Client: The target is a peptidoglycan-binding domain-containing protein from Streptomyces: MNTGLGPAGSVDDAPVLARGDRGNNVLDLQRRLRTAGIGTAPLDGVYGQPTEAAVQNYQALRGIRTDPSGVYGPDTRAVLEAET

The starting antibody Fv, numbered sequentially along each chain, is: VH: DVQLQESGPSLVKPSQTLSLTCSVTGDSVTSGYWSWIRKFPGNRLEYMGYVNYNGNTVYNPSLKSRISITRDTSKNQYYLDLNSVTTEDTATYYCANESTGYWGQGTLVTVSA VL: DIVLTQSPATLSVTPGNSVSLSCRASQSVVLVLHWYQQKSHESPRLLIKYALLRHSGIPSRFRGRGRGTRFRLSINSVETEDFGMYFCQQTYSDSSTFGGGTKLEIK

Structure prediction before any mutation:
Amino acid sequence: MNTGLGPAGSVDDAPVLARGDRGNNVLDLQRRLRTAGIGTAPLDGVYGQPTEAAVQNYQALRGIRTDPSGVYGPDTRAVLEAET
Amino acid sequence: DVQLQESGPSLVKPSQTLSLTCSVTGDSVTSGYWSWIRKFPGNRLEYMGYVNYNGNTVYNPSLKSRISITRDTSKNQYYLDLNSVTTEDTATYYCANESTGYWGQGTLVTVSA
Amino acid sequence: DIVLTQSPATLSVTPGNSVSLSCRASQSVVLVLHWYQQKSHESPRLLIKYALLRHSGIPSRFRGRGRGTRFRLSINSVETEDFGMYFCQQTYSDSSTFGGGTKLEIK
Repeated sequence: MNTGLGPAGSVDDAPVLARGDRGNNVLDLQRRLRTAGIGTAPLDGVYGQPTEAAVQNYQALRGIRTDPSGVYGPDTRAVLEAET
Repeated sequence: DVQLQESGPSLVKPSQTLSLTCSVTGDSVTSGYWSWIRKFPGNRLEYMGYVNYNGNTVYNPSLKSRISITRDTSKNQYYLDLNSVTTEDTATYYCANESTGYWGQGTLVTVSA
Repeated sequence: DIVLTQSPATLSVTPGNSVSLSCRASQSVVLVLHWYQQKSHESPRLLIKYALLRHSGIPSRFRGRGRGTRFRLSINSVETEDFGMYFCQQTYSDSSTFGGGTKLEIK
């Protein structure tokens, strides 16, 4: 695993989230997606198909083309957290 | 890792269609975003559009009625067609992978009678 | 259409000194702004993605900052290999746009 972003006690330490993940990190993502205007994001702390689709929609709306589609990677996180 | 190579004619007559091929090695055109960009004399860059992993396209509105970007996944290539060219379309044309930031070498296309 | 305005058009610097290049967007692109370098007869080279993140293999003397509508690329201790054109690009909108470029040249 290599992020290229340098680990710290900050955003750089945050994990990549994807289908199958769950917990507070996923819930935080879901809340941020809604704040950013993705009203279809669930709020259940489960990275299921609806959360994957919501991340895909966010990536398309914001022109994020470097993380895999539907995967909450470091580039998607940087942009989402900057506007939420 | 990813290599992109533009190919096609270097001279096209006005009113004809400019057709270019981007050949991709080291990655699949079914993954990520694959774009065309051109550089005019005087160093101005213009984004032309992309085809993405699903085959969906987005085009620069200024080119909307003249441009087509397509792909052939079996050959791992994608293509630019620009219709009804004029001398103002003279430029160096680049293909690029937007997911990795790698660009091809560029090919100069001159539109002249 | 999101217009990117780069300034200055030309920047002369003595190697070893530091510079800052500006890119201003006509509307917010959040962080979805990238910096490219292009030397004569070469393809553009991605330096910084999403305003802040150095691309793989880019020296630490290149540093991006900014968000919203105002962005800067800093080059600390400019080296002779750094001279060339610098472009900003936004991919926030469906169709991307580029700035007009800044030429970095030896003073």

Consultant: Every structure and outcome here is a computed prediction, with no laboratory measurement behind it.

Client: What does light Y50Q do?

Consultant: The modelled interface improves greatly, making this the working design. In CDR-L2, glutamine keeps tyrosine's contacts with target D75 and V79 but loses I64 and the hydrogen bonds to T66 and the R65 backbone. Light L31, K49 and L53 gain target A78, T66 and P74 respectively, so the smaller residue may let its neighbours settle closer.

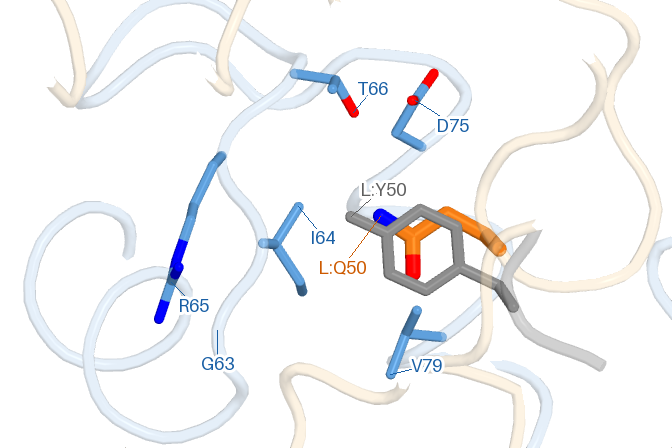
Light Y50Q near target I64, R65, T66, D75 and V79, with the old side chain gray, the new orange and the target blue. Throughout, dashed lines are the polar contacts of just the one model drawn; the discussion ignores those that don't recur across predictions.

Client: And light Y92L, in CDR-L3?

Consultant: Predicted binding is reduced. Both residues rest against target R62. A ring may suit arginine's flat, charged end better in this setting, though the contacts show no difference.

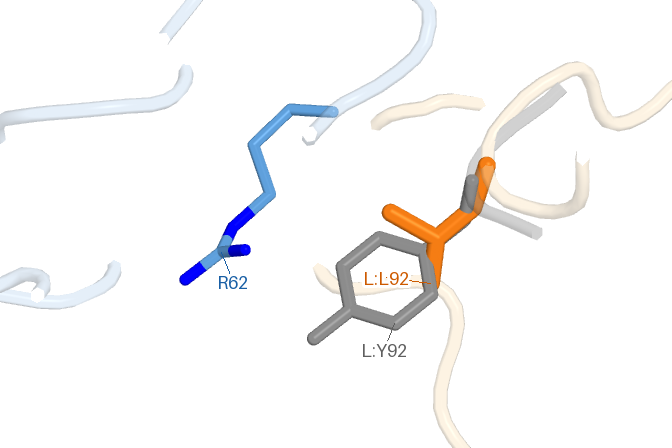
Light Y92L beside target R62.

Client: What about light L31I/T91V?

Consultant: Predicted affinity decreases sharply. Isoleucine in CDR-L1 retains target A78, V79 and A82. Valine in CDR-L3 lacks threonine's hydroxyl, losing the hydrogen bond to the target G63 backbone along with the R65 contact. That bond is a suspect, but this design cannot separate the edits.

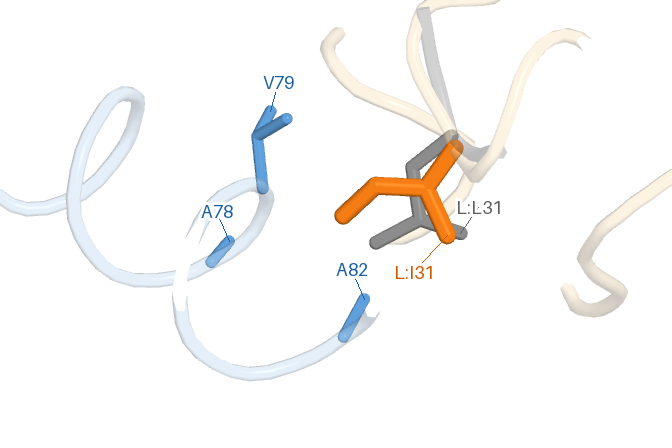
Light L31I with target A78, V79 and A82.

Client: How does heavy Y50W fare?

Consultant: It is predicted to be deleterious. Tryptophan lies against target R65, as this CDR-H2 tyrosine does, so its extra bulk finds no new partner.

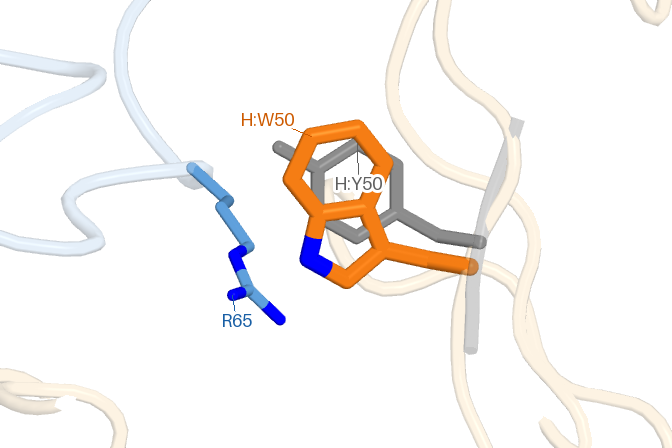
Heavy Y50W against target R65.

Client: Suppose heavy E98K comes with light Y92L?

Consultant: The modelled interface deteriorates severely, with no reliable placement of the antibody. Heavy E98 in CDR-H3 forms a salt bridge with target R65, which lysine would probably repel. Light Y92L, beside target R62, already carries a cost alone.

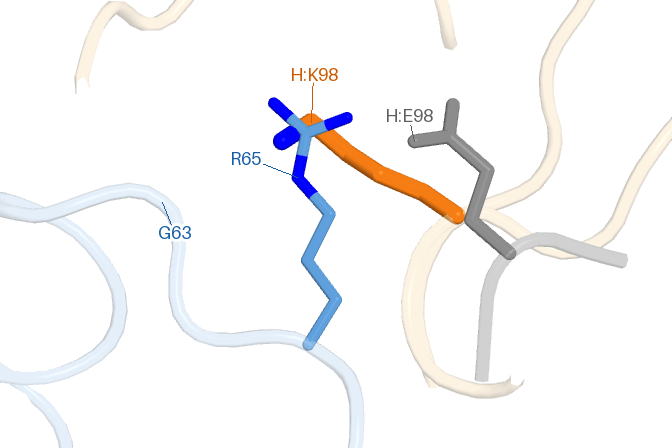
Heavy E98K laid onto the earlier pose, near target G63 and R65.

Client: What happens with light T91K?

Consultant: Predicted binding is greatly reduced, and the pose is again uncertain. A long, positive lysine seems ill suited to threonine's place against the target G63 backbone and the positive R65.

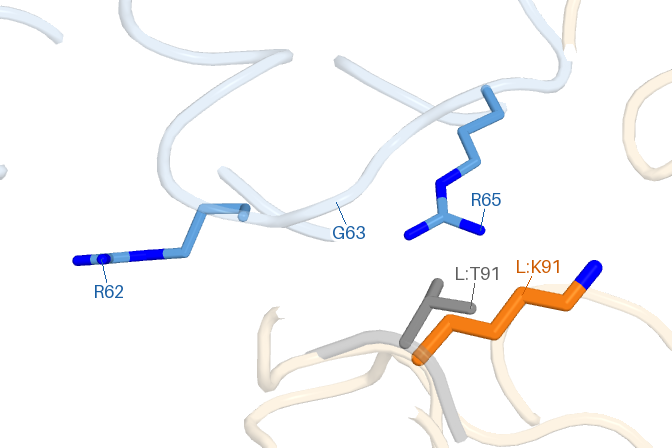
Light T91K near target R62, G63 and R65.

Client: And light V30F/Q50Y/Y92L?

Consultant: Predicted affinity decreases steeply. In CDR-L1, phenylalanine reaches target R62, V79 and E83, whereas valine only skims the surface. Light Y50 regains target I64, T66 and the R65 backbone bond. However, light L92 scarcely meets R62, and light V32 loses target V79. Which edit costs most is unclear.

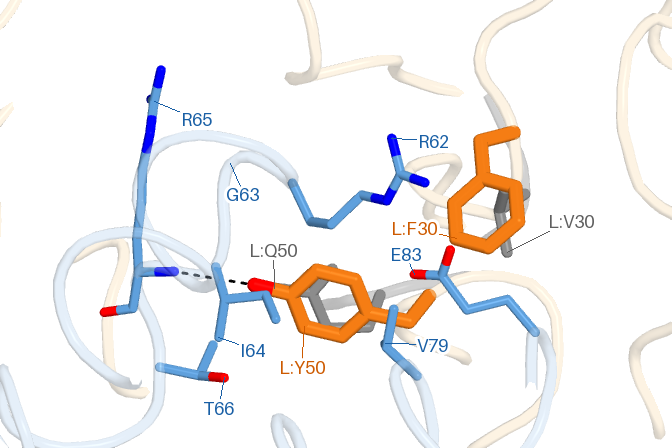
Light Q50Y and V30F with target R62, I64, R65, T66, V79 and E83.

Client: What comes of light L52I/T91V?

Consultant: The pair is predicted to be strongly deleterious. Light 52 has no lasting target contact with either side chain. Light V91 sits against target G63 and R65 without the hydrogen bond, making it the likelier cause.

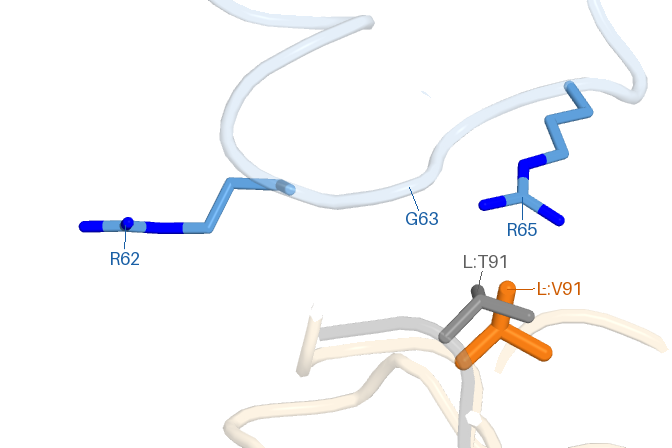
Light T91V beside target R62, G63 and R65.

Client: How about light L53Y, in CDR-L2?

Consultant: The modelled interface deteriorates. Tyrosine trades leucine's contacts with target P74 and D75 for A78, while light Q50 loses target V79. The larger side chain may disturb how this loop sits.

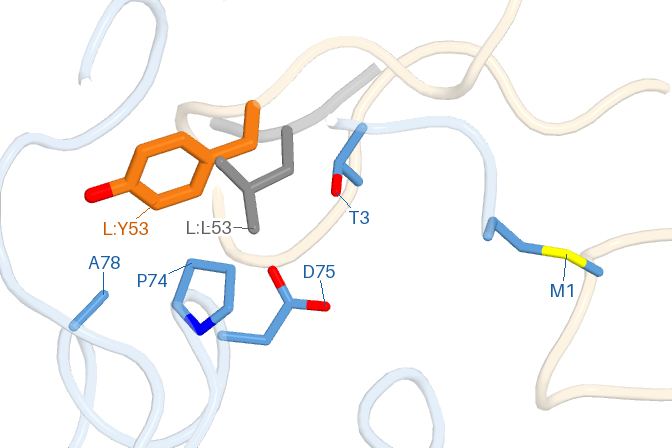
Light L53Y near target P74, D75 and A78.

Client: And light T91V by itself?

Consultant: Predicted binding is heavily reduced, so this edit could account for both earlier pairs containing it. Valine matches threonine's shape and keeps target G63 and R65 close, and light V32 even gains target R62. The missing hydroxyl bond to the G63 backbone is the likely reason.

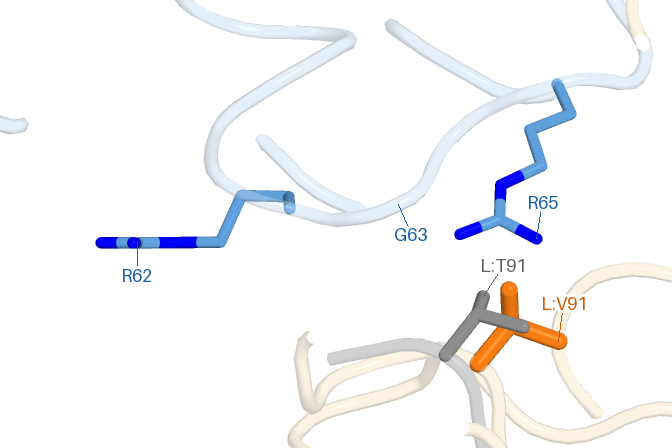
Light T91V with target R62, G63 and R65.

Client: What about heavy E98Y/S99T with light L52V?

Consultant: Predicted affinity decreases greatly, and the antibody docks differently. Heavy Y98 gives up the target R65 salt bridge and meets L61. Heavy T99 bonds to the target A60 backbone instead of R65's, while light 52 stays out of contact. Losing the hold on R65 plausibly drives the shift.

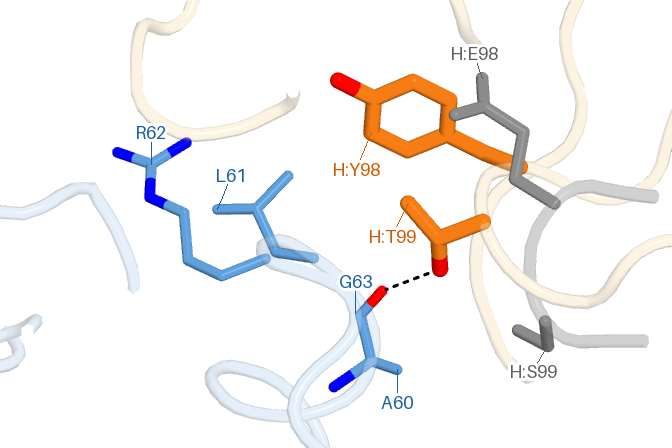
Heavy S99T and E98Y near target A60, L61 and G63, with the old binder laid onto the new pose.

Client: And heavy Y50W/S99K with light D94E?

Consultant: Together they are predicted to be deleterious. Heavy W50 only grazes target R65, and heavy K99 swaps serine's bond to the R65 backbone for contact with target T66. Light E94 gains a backbone hydrogen bond to R65, evidently without compensating.

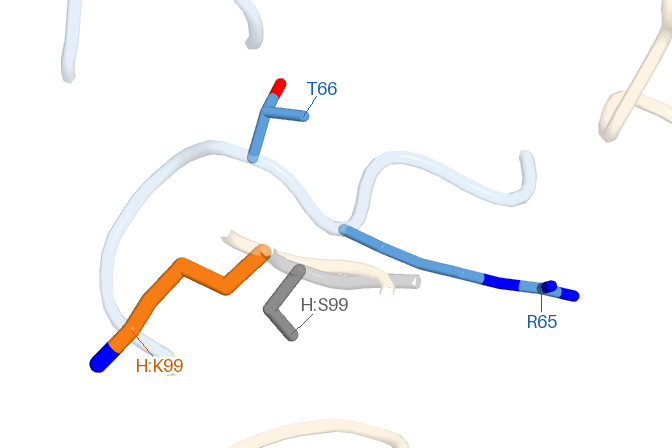
Heavy S99K beside target R65 and T66.

Client: What does light V30F/V32S/Q50Y give?

Consultant: The modelled interface improves, and this becomes the working design. Light F30 lies against target R62, while light S32 exchanges valine's V79 contact for a hydrogen bond to the R62 backbone. Light Y50 covers target I64, T66, D75 and V79, bonding to T66 and the R65 backbone. The earlier design with V30F/Q50Y had Y92L instead of V32S, so the serine, the retained light Y92, or both may make the difference.

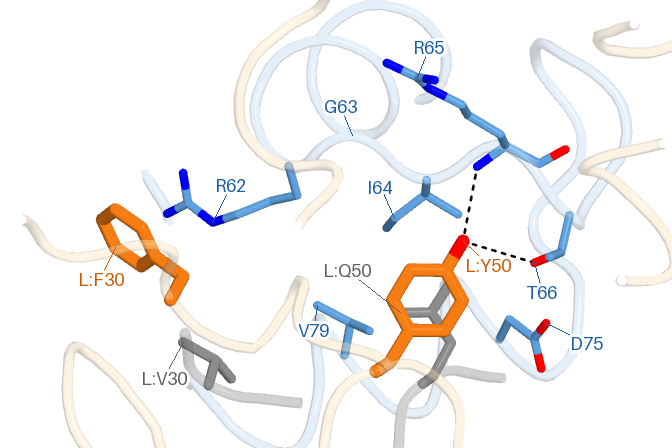
Light Q50Y and V30F among target R62, I64, R65, T66, D75 and V79.

Client: From there, what about light L53F/Y92L?

Consultant: Predicted affinity increases, so both edits join the working design. Light F53 keeps target A78 but leaves D75. Light L92 settles against target R62, which tyrosine by now only brushes, and light L31 gains target E83. Hydrogen bonds from heavy Y47 and light Y50 to target R65 disappear, so the contacts explain the gain only partly. Light Y92L hurts alone in the earlier design, so its value may depend on its neighbours.

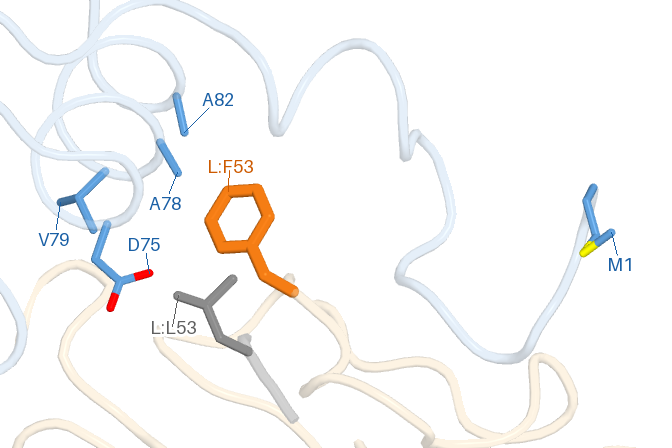
Light L53F near target D75, A78, V79 and A82.

Client: And light F30I/F53L/L92H?

Consultant: Predicted binding is sharply reduced, although those bonds to target R65 return. Light I30 and L53 keep target R62 and A78 respectively, with smaller, nonaromatic surfaces. Light H92 leaves R62 and just brushes target L61. Thinner cover over R62 may contribute.

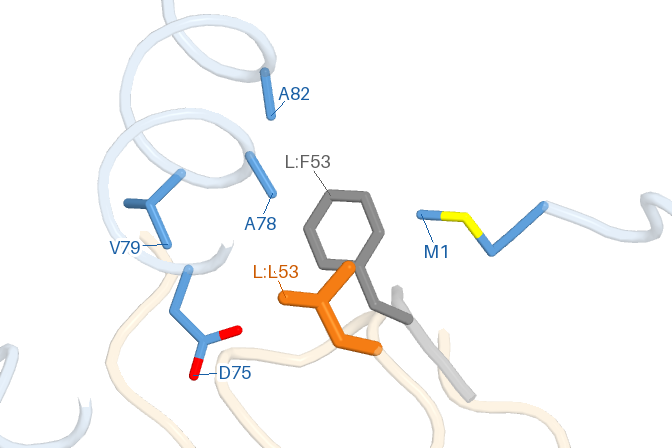
Light F53L near target D75, A78, V79 and A82.

Client: How does light L31P/Y50D/S93L turn out?

Consultant: The modelled interface deteriorates drastically, leaving no trustworthy pose. Aspartate would put a negative charge near target D75, and proline could distort CDR-L1 where leucine meets target V79 and E83. Light S93 has only marginal contact with target R65 to lose. No edit is singled out.

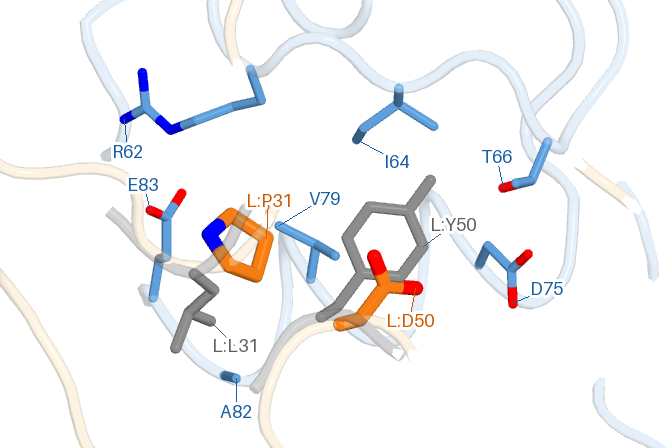
Light Y50D and L31P laid onto the earlier pose, near target T66, D75, V79 and E83.

Client: What about light F30Y/Y50F/L92M?

Consultant: The combination is predicted to be deleterious. Light Y30 stays against target R62, but light F50, lacking a hydroxyl, loses its bond and contact with target T66. Light M92 moves from target R62 to L61. Either loss could matter.

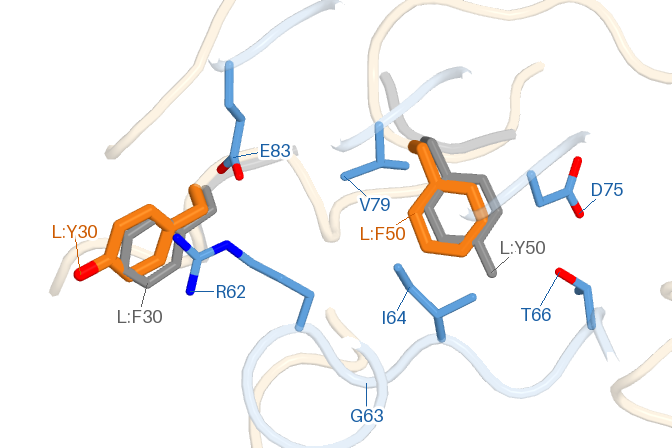
Light Y50F and F30Y with target R62, I64, T66, D75 and V79.

Client: And heavy Y53E with light L31I?

Consultant: Predicted affinity decreases greatly. In CDR-H2, glutamate hardly reaches target S69, where tyrosine rests its ring. Light I31 keeps target V79 but loses E83. Light F30 gains target V79 and A82, apparently too little to offset these losses.

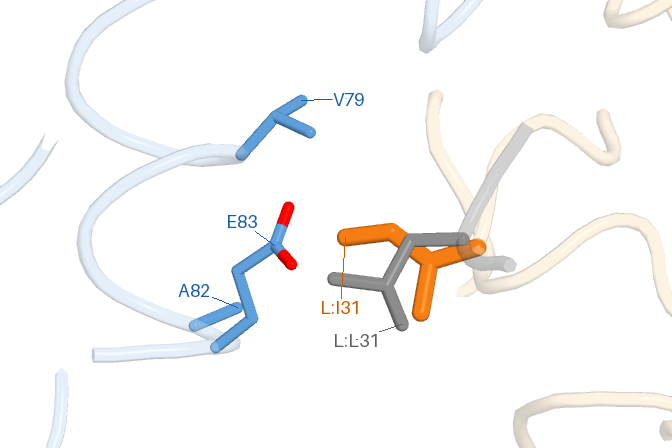
Light L31I beside target V79, A82 and E83.

Client: Which design is best overall?

Consultant: The one carrying light V30F/V32S/L53F/Y92L, with light 50 back to tyrosine. Its modelled interface is confident and greatly improved over the start: VH: DVQLQESGPSLVKPSQTLSLTCSVTGDSVTSGYWSWIRKFPGNRLEYMGYVNYNGNTVYNPSLKSRISITRDTSKNQYYLDLNSVTTEDTATYYCANESTGYWGQGTLVTVSA VL: DIVLTQSPATLSVTPGNSVSLSCRASQSVFLSLHWYQQKSHESPRLLIKYALFRHSGIPSRFRGRGRGTRFRLSINSVETEDFGMYFCQQTLSDSSTFGGGTKLEIK

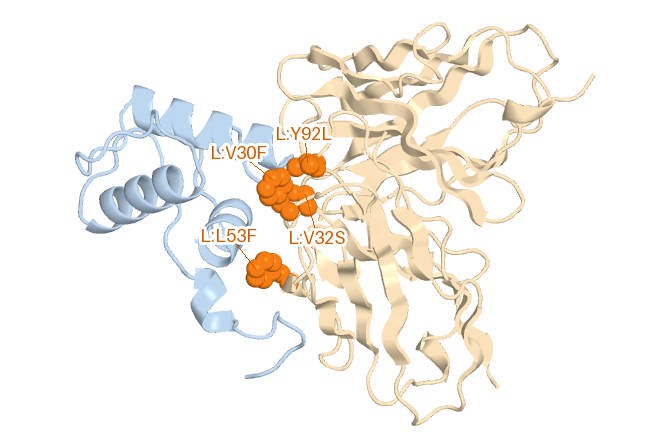
The final complex, with the target pale blue, the binder pale orange and side chains differing from the start as orange spheres.

Client: So what does this target want from a binder?

Consultant: The predictions favor holding target R65 with the negative heavy E98 and the rings of heavy Y33 and Y50, while heavy Y53 covers S69. Target R62 suits the hydrophobic light F30 and L92, with the small, polar light S32 bonding to its backbone, though these gains come only in combinations.

Along the target helix, they favor hydrophobic light L31 at V79 and E83 and light F53 at A78, with positive light K49 pairing with D75 and light R67 bonding to the A82 backbone. Light 50 suits glutamine in the starting background, and tyrosine, bonded to target T66, in the final one.

They favor keeping light T91, although its bond to target G63 is not evident in the final model. They disfavor valine or lysine there, tryptophan at heavy 50, tyrosine at light 53, and designs that give up the salt bridge to target R65.